Refining a helical minibinder against a Histoplasma hydrolase

The starting design was an 84-residue, three-helix minibinder set against a HAD superfamily hydrolase from Histoplasma. All structures and binding effects described here are computed estimates, and only experiments could confirm them.

Target sequence: MLPTRVMSAAVSSSLRPWRFAPLRPDASNEGNKATLKGVVFDVDGTLCLPQNYMFQEMRSALGIDKSVDIIGHIRSLPTQEDRTAAITRIRNIEREAMVKQVPQPGLLELMDYLQSKALKRALCTRNFETPVNHLLTTHLPTHEFLPIITRDTPDILPKPDPAGILHIAKEWGTKPEDLIMVGDSLDDMTAGHLAGAATILLLNDHNRALKEHEHTHMWVKRLDDIISILEDGVADPAENPKDDDDDEWVNEQ

Starting design: RSERERRRRRLRRIVRRLAELLEKGMFERAAFVLFYLIDELEYSDDAEDAEILELLTRLLDAVFSGSDKEYIRELIDELREAVR

The binder's helix 1 laid a row of arginines along the target's E129, E144 and neighboring loops. Helix 2 ran across the middle of the site, with F32, F35 and Y36 against the target's helices and the acidic E28 and D39 paired with target arginines. From helix 3, F64 reached the target's I71, I74 and I87. Each new design was compared with the parent, the best design up to that point.

The first design combined R6→S in helix 1 with D39→W in helix 2 and ranked about level with the parent. S6 gave up packing against the target's T142 and E144. W39 traded salt bridges to the target's R91 and R95 for packing on R95, M98 and V99, while the binder's E42 picked up R95 and its Y36 lost hydrogen bonds. Gains and losses may have canceled, and the parent stayed.

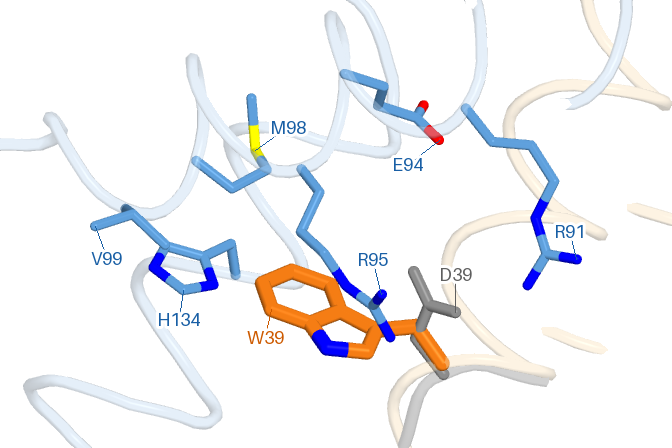
D39→W near the target's R91, R95, M98 and V99, with the old side chain gray, the new one orange and target residues blue. Only one of the repeated predictions is pictured each time, with dashes for its possible hydrogen bonds; the discussion ignores those that don't recur across predictions.

R13→L in helix 1, with V63→I in helix 3, made little difference to predicted binding and was not kept. The leucine lost the arginine's contact with the target's I148. Position 63 still hydrogen-bonded to the target's R75, as one might expect of a bond made through the backbone.

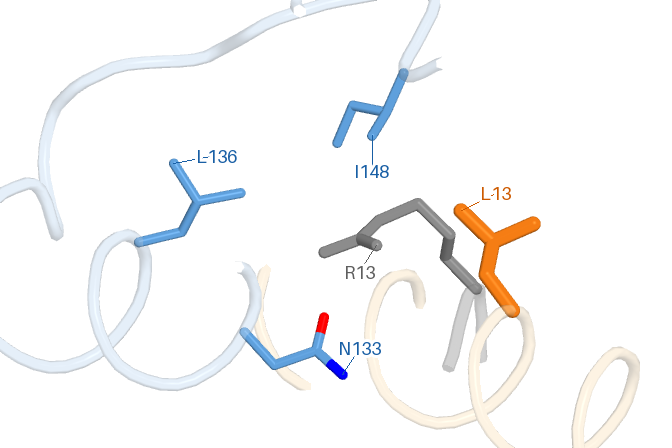
R13→L near the target's N133, L136 and I148.

Two helix 2 mutations, F27→L and Y36→W, were together predicted to improve binding, giving a new parent. Position 27 only grazed the target's I71 and R75 either way. W36 lost the tyrosine's hydrogen bonds to the target's N133 and T137 but packed against both, along with T130 and H134. The broader ring plausibly covered this fairly polar surface better, though neither mutation was tested alone.

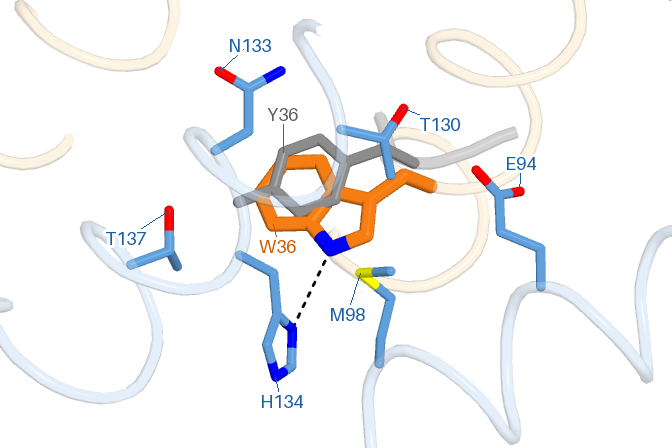
Y36→W among the target's T130, N133, H134 and T137.

With I14→L and K24→R, both in helix 1, the ranking hardly moved. L14 kept the contact with the target's N133 and added E129, while position 24 merely brushed the target's D152 in place of P154. Both conservative changes were left behind.

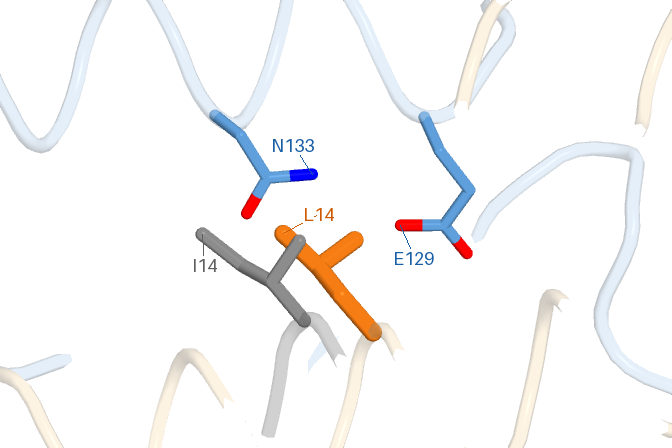
I14→L beside the target's E129 and N133.

K24→R returned alongside L27→E in helix 2, and this design ranked higher and became the parent. R24 now packed on the target's P154. Where leucine had made only a glancing contact, E27 formed a salt bridge with the target's R75. That charge pair is the likelier explanation, since K24→R had brought no gain with its earlier partner, but the arginine may have contributed.

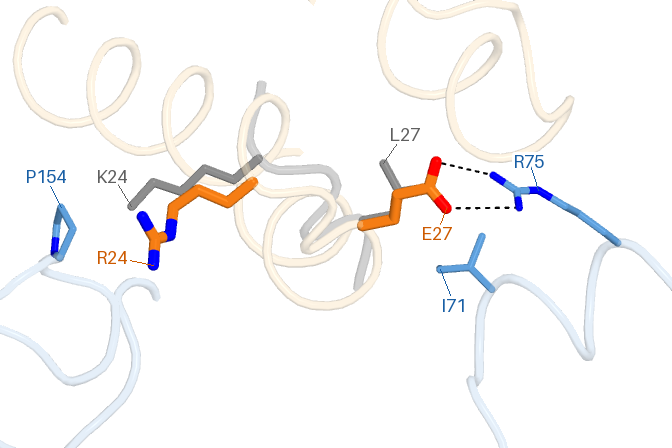
L27→E and K24→R with the target's I71, R75 and P154.

Next door, E28→K was predicted to impair binding severely and was dropped. The glutamate had made a salt bridge with the target's R59, hydrogen-bonded to the I70 backbone and packed along D69 to I71. Lysine lost all of this and put a positive charge near R59. Although the target's acidic D69 was also close, R59 and the backbone apparently set the charge preference here.

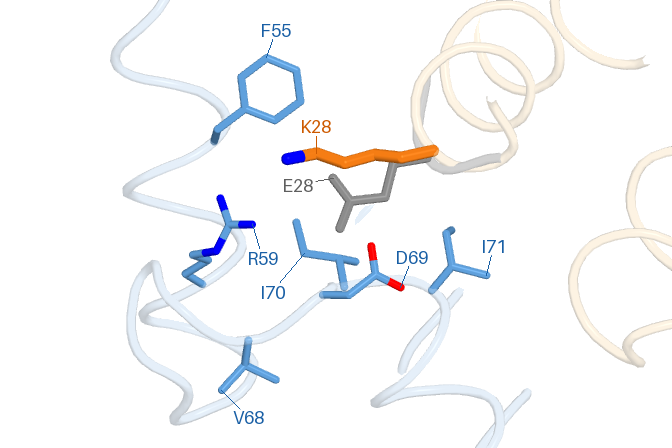
E28→K near the target's R59, D69, I70 and I71.

F32→I, in the middle of helix 2, ranked higher and was carried forward. Phenylalanine had packed on the target's F55, M58 and E94. Isoleucine kept F55 and M58 and reached M54 and T130, while the binder's E27 and R29 settled against the target's I71 and F55, respectively. The smaller, branched side chain may have let the helix seat more snugly.

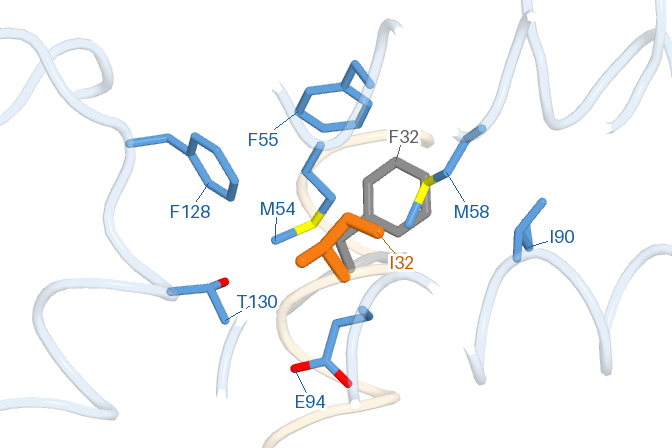
F32→I among the target's M54, F55, M58 and T130.

In helix 3, F64→V ranked far below the parent. The ring had spanned the target's I71, I74, I87 and I90, whereas valine packed only on I87. A backbone hydrogen bond to the target's R75 did not compensate. Valine was probably too short to cover this hydrophobic patch, and F64 stayed.

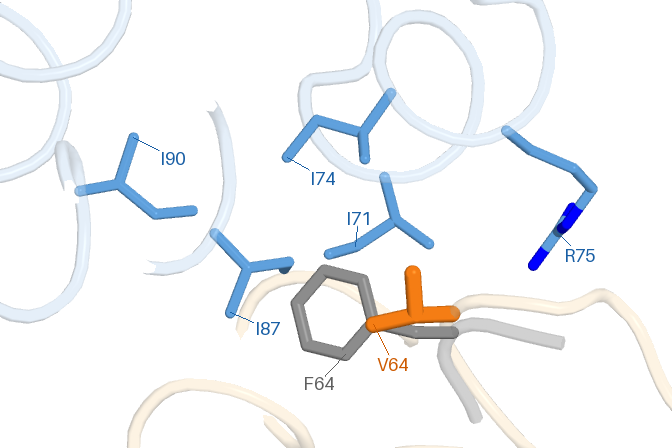
F64→V facing the target's I71, I74, I87 and I90.

E40→Q in helix 2 was predicted to improve binding and joined the parent. Both side chains only skimmed the target's T137, so local contacts do not explain the gain. Farther away, the binder's R17 gained packing and a backbone hydrogen bond with the target's D152, but how removing the charge would cause that is unclear.

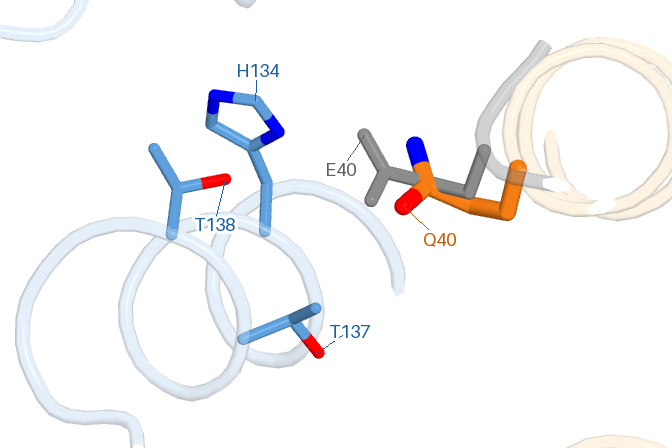
E40→Q near the target's H134, T137 and T138.

The design carrying F35→M, also in helix 2, ranked lower and was set aside. Phenylalanine had lain across the target's I87, I90, R91 and E94, and methionine held only I90 and R91. The binder's E42 also lost its salt bridge to R91. A flat, rigid ring seems to fit this surface better than a flexible chain.

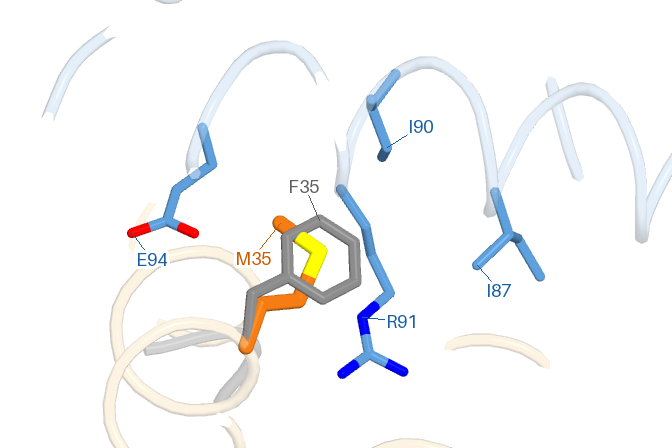
F35→M against the target's I87, I90, R91 and E94.

Pairing R29→Q with the reversion I32→F in helix 2 was predicted to impair binding, so the parent stood. Q29 still touched the target's D152 but lost the salt bridge to it, along with packing on F55 and R151. F32 gained the target's I90 at the expense of M54 and T130. Either mutation could have been responsible.

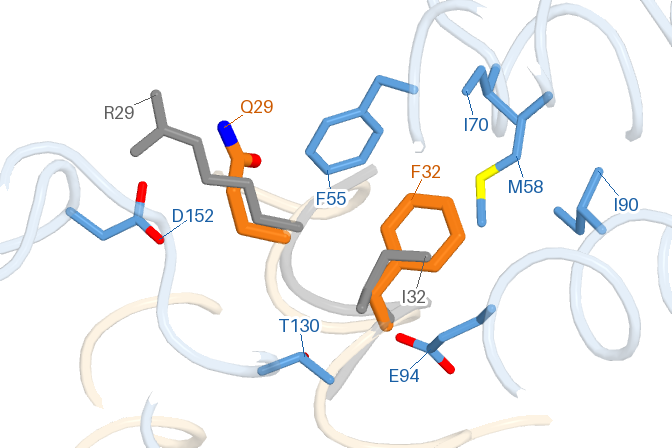
I32→F and R29→Q with the target's F55, M58, I90, T130 and D152.

I32→F with R1→P at the N-terminus also ranked lower and was discarded. Position 1 had little contact with the target before or after, while F32 again lost the target's M54 and T130. Given the earlier gain from F32→I alone, the reversion was the likely cause.

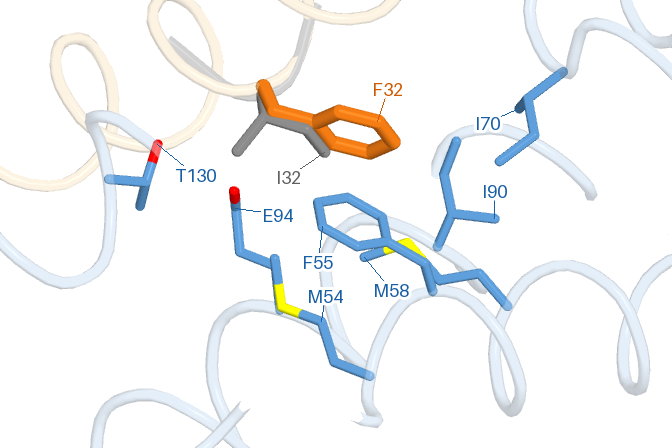
I32→F among the target's M54, F55, M58 and T130.

R10→L in helix 1 and F64→E in helix 3 together ranked below the parent and were not adopted. R10 had packed on the target's L136 and P141 and hydrogen-bonded to the P141 and H143 backbone, which a leucine side chain cannot do. E64, like valine, packed only on the target's I87, and it brought a charge to a hydrophobic patch. The cost could not be divided between the mutations.

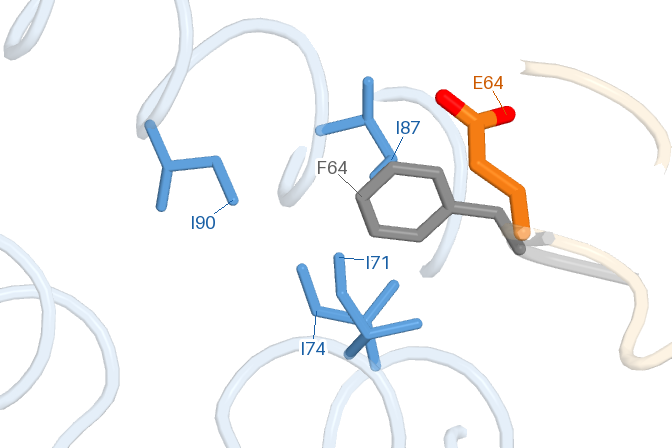
F64→E facing the target's I71, I74, I87 and I90.

Predicted binding was essentially unchanged by R6→V in helix 1 with V33→I in helix 2, and the parent was retained. V6 packed on the target's E144, and the binder's R1 and E3 found contacts on the same loop, while I33 remained marginal. These peripheral contacts seemed to count for little.

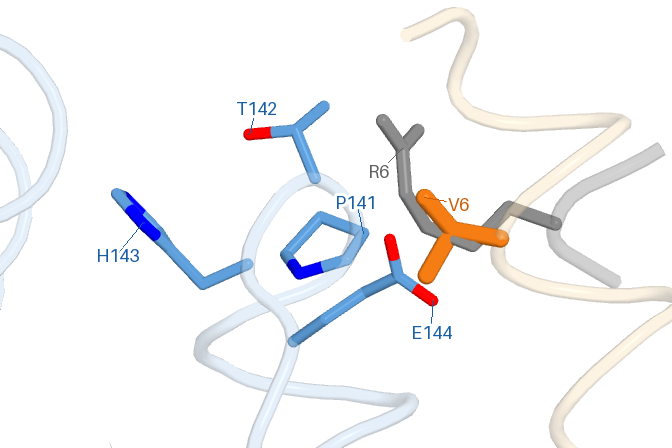
R6→V beside the target's loop from P141 to E144.

Combining R10→L with F64→R was predicted to impair binding drastically. No reliable binding arrangement emerged, so the new contacts could not be read. Removing both R10's backbone hydrogen bonds and F64's hydrophobic packing may have loosened the two ends of the interface at once.

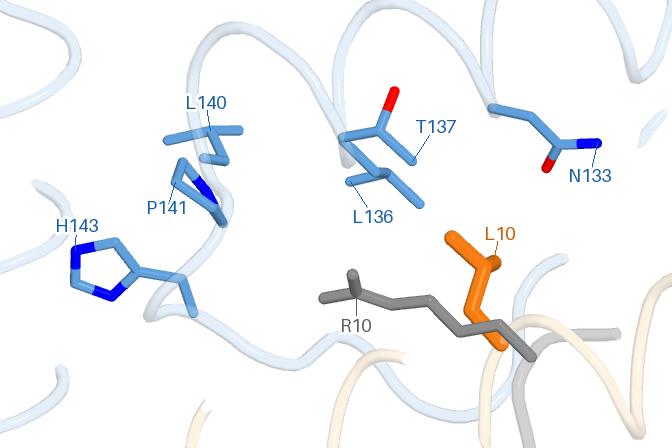
R10→L near the target's L136, P141 and H143.

The best design overall was therefore the parent established by E40→Q. It carried K24→R, F27→E, F32→I, Y36→W and E40→Q, ranked far higher than the start and had a confidently predicted interface.

Final design: RSERERRRRRLRRIVRRLAELLERGMEERAAIVLFWLIDQLEYSDDAEDAEILELLTRLLDAVFSGSDKEYIRELIDELREAVR

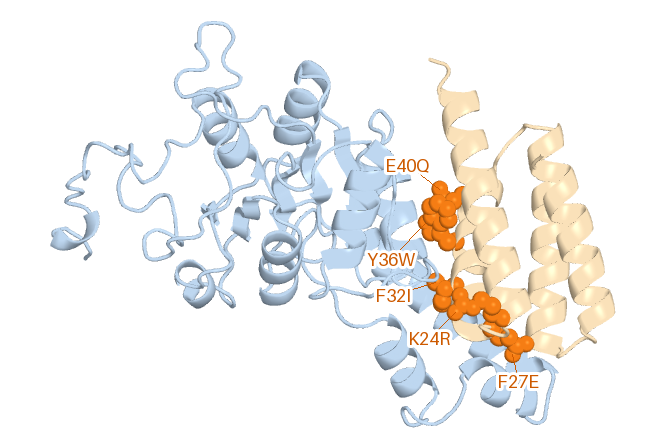
The final complex, with the target pale blue, the binder pale orange and side chains that differ from the start as orange spheres.

For this target, the predictions favored a hydrophobic core on helices 2 and 3 with matched charges at its rim. In the core, that meant isoleucine at binder position 32 against the target's M54, F55 and M58, and phenylalanines at 35 and 64 over the patch around the target's I87 and I90. At the rim, it meant glutamate at 28 facing the target's R59, and probably another at 27 facing R75. Neutral glutamine was preferred to glutamate at 40, for unclear reasons. W36 over the target's T130 to T137, R10 at the P141 loop and R29 near D152 looked worth keeping, though none was tested in isolation. The predictions argued against lysine at 28, phenylalanine at 32, methionine at 35, and a small or charged residue at 64.